# Reading a minibinder interface on a response regulator domain

The surface this binder covers is a patchwork of helices, strands and loops, where aromatic and aliphatic side chains lie among polar and acidic ones. It belongs to a response regulatory domain-containing protein from Alphaproteobacteria. The binder is a helical miniprotein of 78 residues that meets it mainly through helix 4, with support from helices 1 and 3.

Target sequence: MQVLIVESSPEIGRLWQRHLERQGMSVSLVAGQDEALQKLQTTAPDLIVLDLVLGDGSAFAIADYANYRHPDTRVIFTTNSSFFSDGSIFQHVANACAFLPKEVDPEDLTAMVEHYGKAAS

Starting binder: SLASRRLLKLVKDAQNMTPEEVVEEGVRILKEAGKGSKEVLEKSKEFLKGMKEYRGDSRAFQEAVTVYAMFVMSVVRQ

All structures here are computed rather than measured, so every effect on binding is a prediction. Each mutant is built on, and compared with, the best design so far, which we call the parent.

## Helix 4 and its neighbors

The first mutant changes binder glutamate 63 to proline and valine 67 to isoleucine. Glu63 hydrogen-bonds to target Thr79 and the backbone of Asn80 and Ser81, while Val67 rests against target Leu52 and Phe84. Once these replacements are made, the binder is expected to grip far more loosely than the parent. The model finds no reliable placement for it. Proline cannot make those hydrogen bonds and probably distorts helix 4, though isoleucine may share the blame.

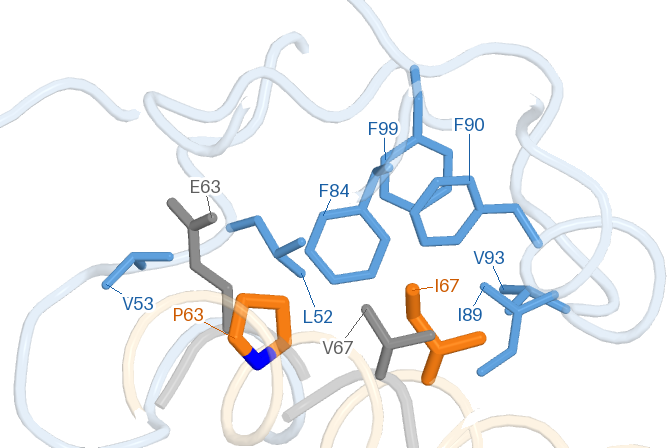
Glutamate 63 to proline and valine 67 to isoleucine, with old side chains gray, new ones orange, and target residues, including Leu52 and Phe84, blue. Dashes in these pictures mark polar contacts in a single prediction; the text goes by what most predictions agree on, which may be fewer bonds.

Next come leucine 7 to phenylalanine and arginine 59 to serine. Leu7 touches target Phe60, and Arg59 lies along target Val53 and Asn80. Together they are predicted to reduce affinity. The bound arrangement becomes uncertain, so contacts cannot tell us which replacement matters.

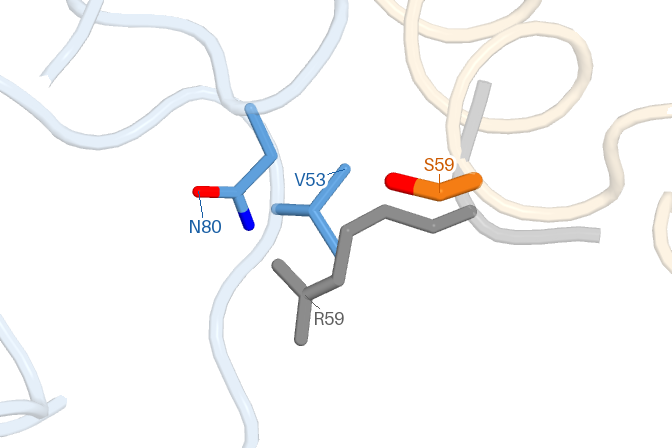
Arginine 59 to serine, beside target Val53 and Asn80.

Binder Ala69 also sits against target Phe60, and this mutant changes alanine 69 to phenylalanine. Of the two designs, the better predicted binder is the parent. The new ring only grazes Phe60, and binder Met70 loses contact with target Ala63. There seems to be too little room for a ring.

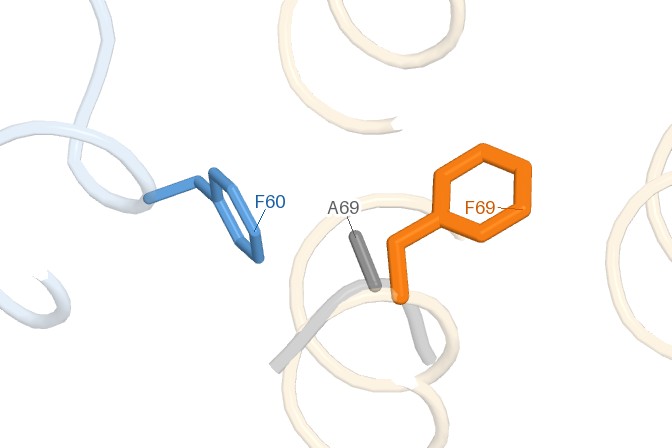
Alanine 69 to phenylalanine, beside target Phe60.

On helix 1, Ser4 hydrogen-bonds to target Asp64. With serine 4 to arginine, the modeled binder appears to bind more tightly. Arg4 lies against Asp64 and forms a salt bridge, suggesting that a long, positive side chain suits this acidic spot. This mutant becomes the parent.

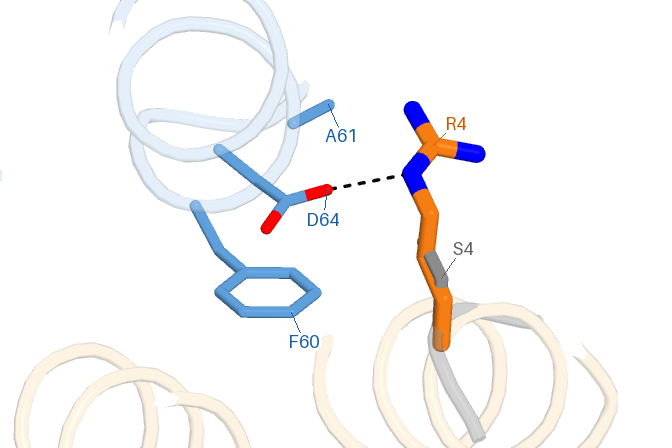
Serine 4 to arginine, near target Phe60, Ala61 and Asp64.

Now phenylalanine 47 to glutamine is paired with glutamate 63 to proline. Phe47 contacts target Ile89, and Glu63 hydrogen-bonds to the target stretch from Thr79 to Ser81. Predicted binding suffers greatly, and no dependable complex emerges. Proline is the common suspect in this mutant and the first, although it is never tested alone.

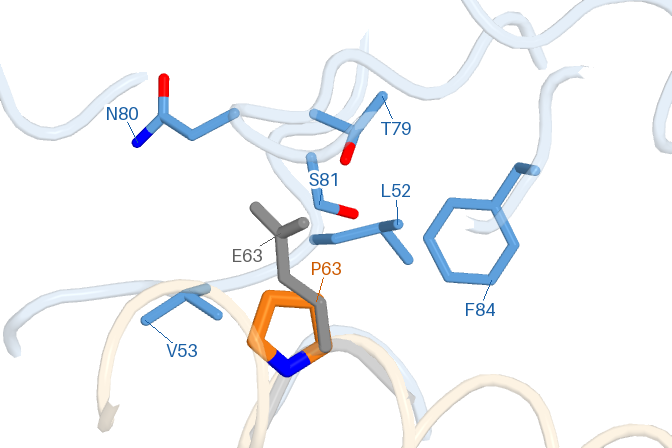
Glutamate 63 to proline, laid onto the parent's pose near target Thr79, Asn80 and Ser81.

## Around target Phe60 and Phe83

Consider leucine 7 to tyrosine with leucine 8 to tryptophan. Both leucines touch target Phe60, and Leu8 also reaches target Ala61. The direction of computed binding is sharply downward. The binder's position is unresolved; perhaps the larger rings crowd helix 1 away from the target.

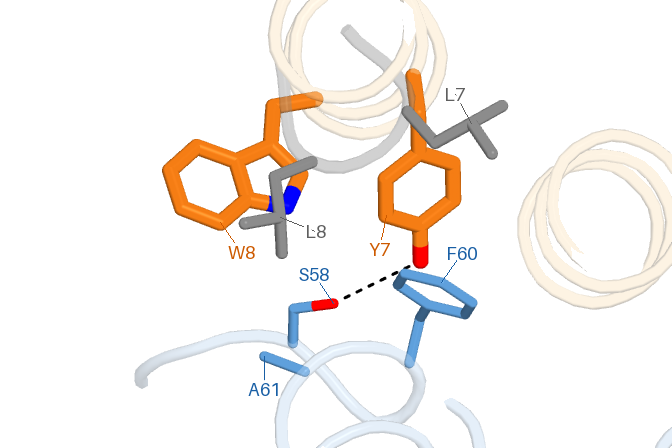
Leucine 7 to tyrosine and leucine 8 to tryptophan, near target Ser58, Phe60 and Ala61.

Another mutant combines leucine 8 to histidine with alanine 64 to isoleucine. Leu8 meets target Phe60 and Ala61, and binder Ala64 meets target Phe83. Once both are replaced, the binder is predicted to grip more tightly than the parent. His8 keeps leucine's partners, while Ile64 spans target Phe83 and Phe84. The added nonpolar contact may outweigh the hydrogen bonds lost from binder Tyr54 to the Phe83 backbone and from binder Glu63 to the target Ser81 side chain. Neither replacement is isolated, and both are carried forward.

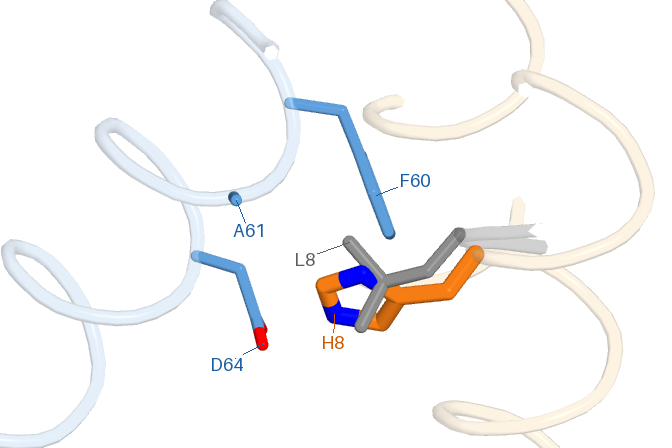
Leucine 8 to histidine, near target Phe60, Ala61 and Asp64.

The following pair is glutamine 62 to methionine and isoleucine 64 to alanine. Gln62 leans on target Val53, and Ile64 on target Phe83 and Phe84. In the modeled complex, this is an affinity-reducing change. Met62 scarcely reaches Val53, Ala64 merely brushes Phe84, and binder Met70 loses target Ala59. Looser packing at either replaced position could be responsible.

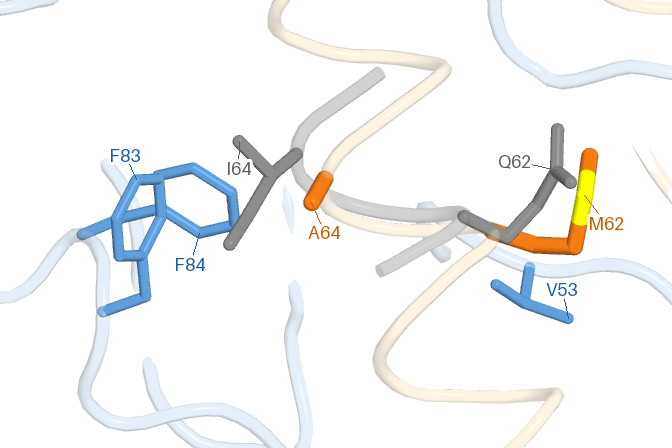
Glutamine 62 to methionine and isoleucine 64 to alanine, with target Val53, Phe83 and Phe84.

Take leucine 2 to asparagine with methionine 70 to leucine. Leu2 has no lasting target contact, whereas Met70 nestles among target Ala59, Phe60, Ala63, Phe77 and Val93. Between parent and mutant, the prediction favors the mutant, which becomes the new parent. Asn2 stays off the interface, and Leu70 trades target Ala59 for Asp64 while keeping the rest. Leucine may fit the pocket better, but an indirect effect of Asn2 cannot be excluded.

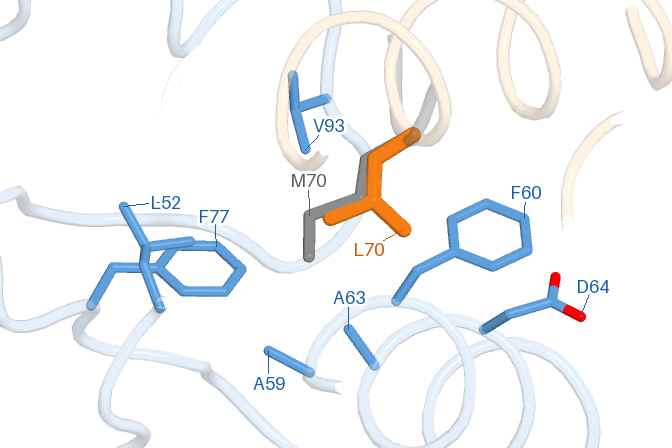
Methionine 70 to leucine, among target Phe60, Ala63, Asp64, Phe77 and Val93.

## The target loops and the helix 3 flank

Here the replacements are arginine 59 to tyrosine and glutamate 63 to phenylalanine. In this parent Arg59 forms a salt bridge with target Asp51, and Glu63 retains its hydrogen bonds to target Thr79 and the adjoining loop. With both rings installed, the modeled binder appears to bind far less tightly. Tyr59 touches target Val53 and Asn80, and Phe63 reaches target Phe83, Phe90 and Phe99, but the salt bridge and those hydrogen bonds vanish. Nonpolar contact apparently cannot substitute for this polar network.

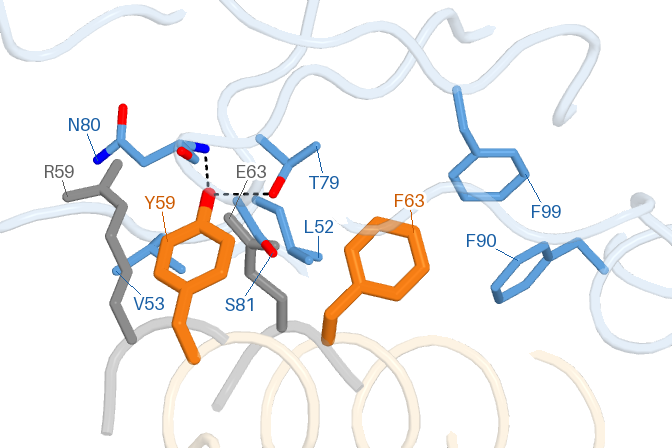
Arginine 59 to tyrosine and glutamate 63 to phenylalanine, near target Val53, Thr79, Asn80 and Phe99.

Isoleucine 64 to glutamine alters only the side chain lying across target Phe83 and Phe84. Computed binding suffers. Gln64 still touches both rings, but binder Glu63 loses Phe84 and binder Tyr54 loses a hydrogen bond to target Ser82. A polar amide is probably a poorer partner for this aromatic patch.

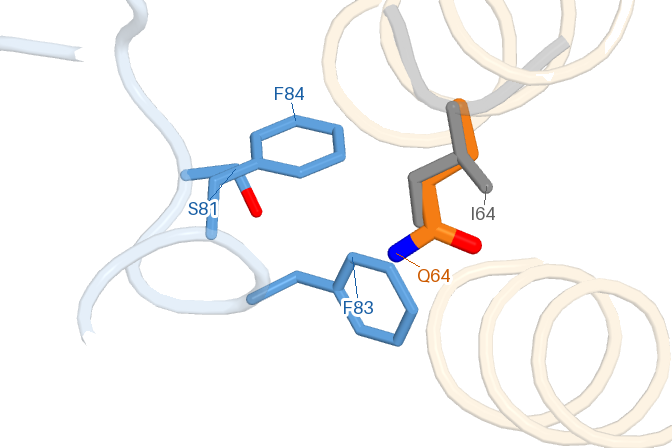
Isoleucine 64 to glutamine, with target Ser81, Phe83 and Phe84.

On helix 3, Gly50 makes only glancing contact with target Phe83. For glycine 50 to tryptophan, predicted binding moves downward. Trp50 reaches target Ile89, but binder Phe47 loses Phe83 and binder Tyr54 loses its bond to target Ser82. The large ring seems to gain its contact at its neighbors' expense.

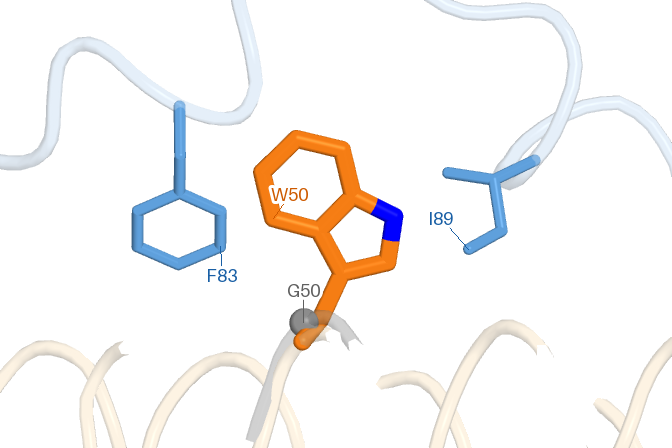
Glycine 50 to tryptophan, near target Phe83 and Ile89.

## Along the target helix bearing Phe60 and Asp64

Binder Val11 rests on target Phe60. Once we change valine 11 to tyrosine, the expected grip is looser than the parent's. Tyr11 keeps Phe60 and adds target Ser58; elsewhere, binder Val67 gains target Phe90 and binder Phe47 loses target Phe83. These mixed shifts do not clearly explain the result.

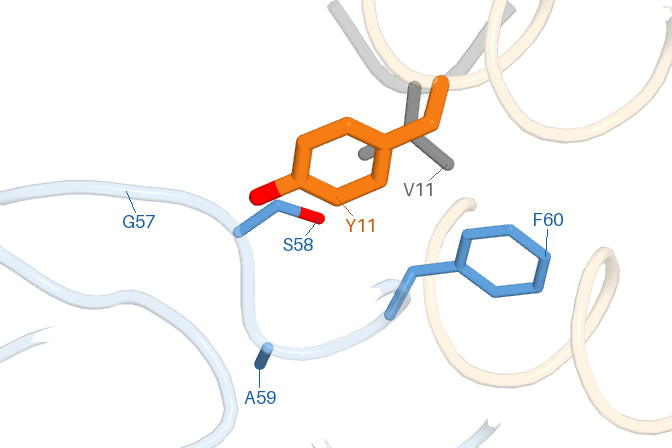
Valine 11 to tyrosine, beside target Ser58 and Phe60.

Arginine 77 to methionine replaces a residue that forms a salt bridge with target Asp64. The change is predicted to be roughly neutral for affinity, and the parent stays. Met77 makes no persistent target contact, so this bridge seems dispensable, perhaps because binder Arg4 also pairs with Asp64.

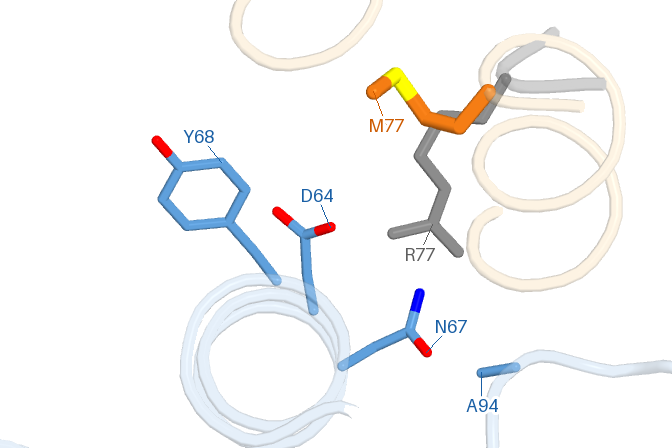
Arginine 77 to methionine, near target Asp64, Asn67 and Tyr68.

Next, isoleucine 64 to phenylalanine accompanies threonine 66 to tyrosine. Ile64 contacts target Phe83 and Phe84, and Thr66 contacts target Leu52, Ala59 and Phe60. The better predicted binder is the parent, by a wide margin. Both rings keep those partners and Tyr66 adds target Ser58, but binder Arg59 loses its bridge to target Asp51 and binder Phe47 loses Phe83. The combined bulk may shift how the binder sits.

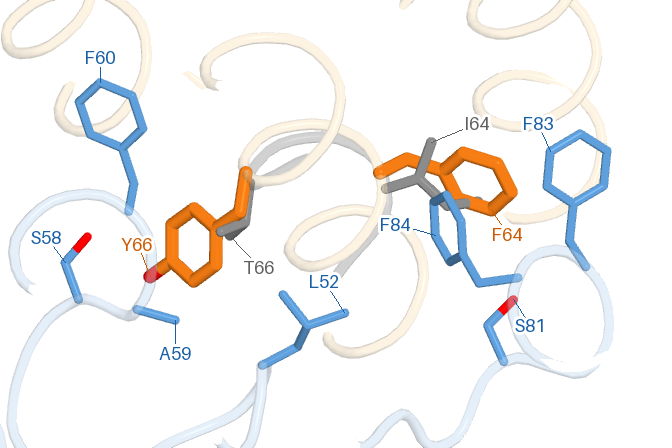
Isoleucine 64 to phenylalanine and threonine 66 to tyrosine, with target Leu52, Phe60, Phe83 and Phe84.

Now consider glutamate 46 to valine with leucine 70 to histidine. Glu46 skims target Phe83, and Leu70 occupies the pocket by target Phe60 and Phe77. With this pair, the modeled binder appears to bind about as tightly, so the parent is kept. Val46 meets target Ile89, while His70 stays in the pocket, losing target Val93 but hydrogen-bonding to target Asn95. Gains and losses may cancel.

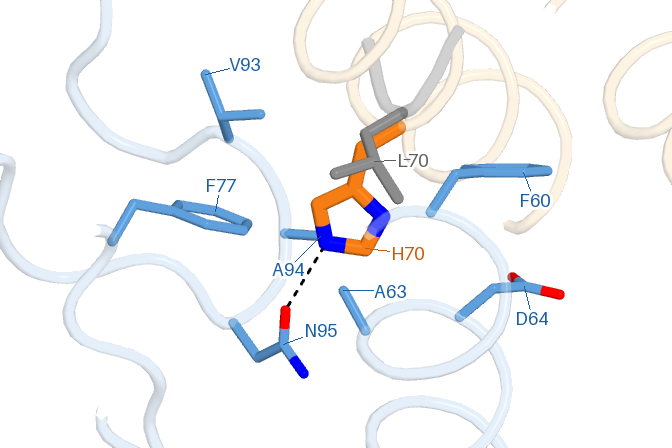
Leucine 70 to histidine, among target Phe60, Phe77, Val93 and Asn95.

Arginine 59 to lysine and arginine 77 to lysine replace the salt-bridge partners of target Asp51 and Asp64, respectively. Predicted binding is essentially unaffected, and neither replacement is retained. Lys59 touches target Val53, and Lys77 just brushes target Asn67 and Tyr68. Both bridges are gone, suggesting that neither is essential, at least while the positive charges remain.

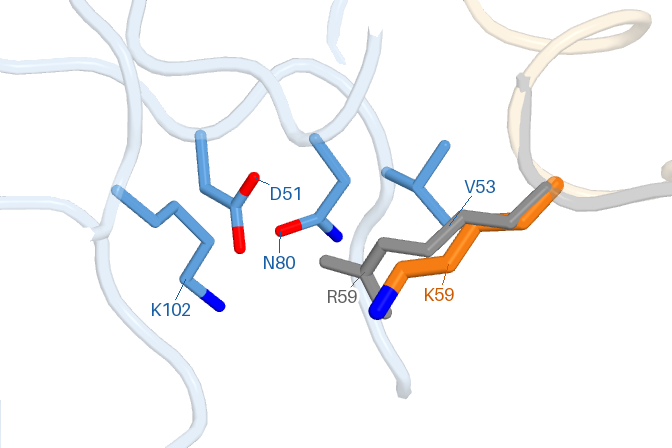
Arginine 59 to lysine, near target Asp51, Val53, Asn80 and Lys102.

## The interface as a whole

The best design carries leucine 2 to asparagine, serine 4 to arginine, leucine 8 to histidine, alanine 64 to isoleucine and methionine 70 to leucine. It is predicted to bind far better than the starting design, and its interface is modeled with confidence.

Final binder: SNARRRLHKLVKDAQNMTPEEVVEEGVRILKEAGKGSKEVLEKSKEFLKGMKEYRGDSRAFQEIVTVYALFVMSVVRQ

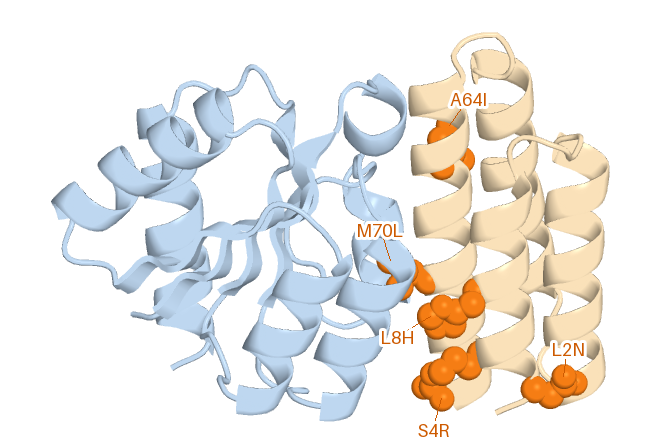
The final complex, with the target pale blue, the binder pale orange, and side chains that differ from the start as orange spheres.

The predictions favor a helix 4 that combines polar anchoring with moderately sized nonpolar side chains. Binder Glu63 hydrogen-bonds to target Thr79 and the following loop, and every mutant replacing it fares far worse, though each carries a second replacement. Binder Ile64 and Val67 cover the region around target Phe84, with isoleucine preferred over glutamine at 64. Binder Leu70 fills the pocket by target Phe77, where histidine also seems tolerated.

On helix 1, the predictions favor arginine at position 4, facing target Asp64, whereas the salt bridges from binder positions 59 and 77 look negotiable. They argue against proline within helix 4, against large rings at binder positions 11, 50 and 69, and, less certainly because the replacements come in pairs, against added aromatic bulk at 7, 64 and 66. Around its own phenylalanines, this target appears to prefer side chains that fit closely without displacing their neighbors.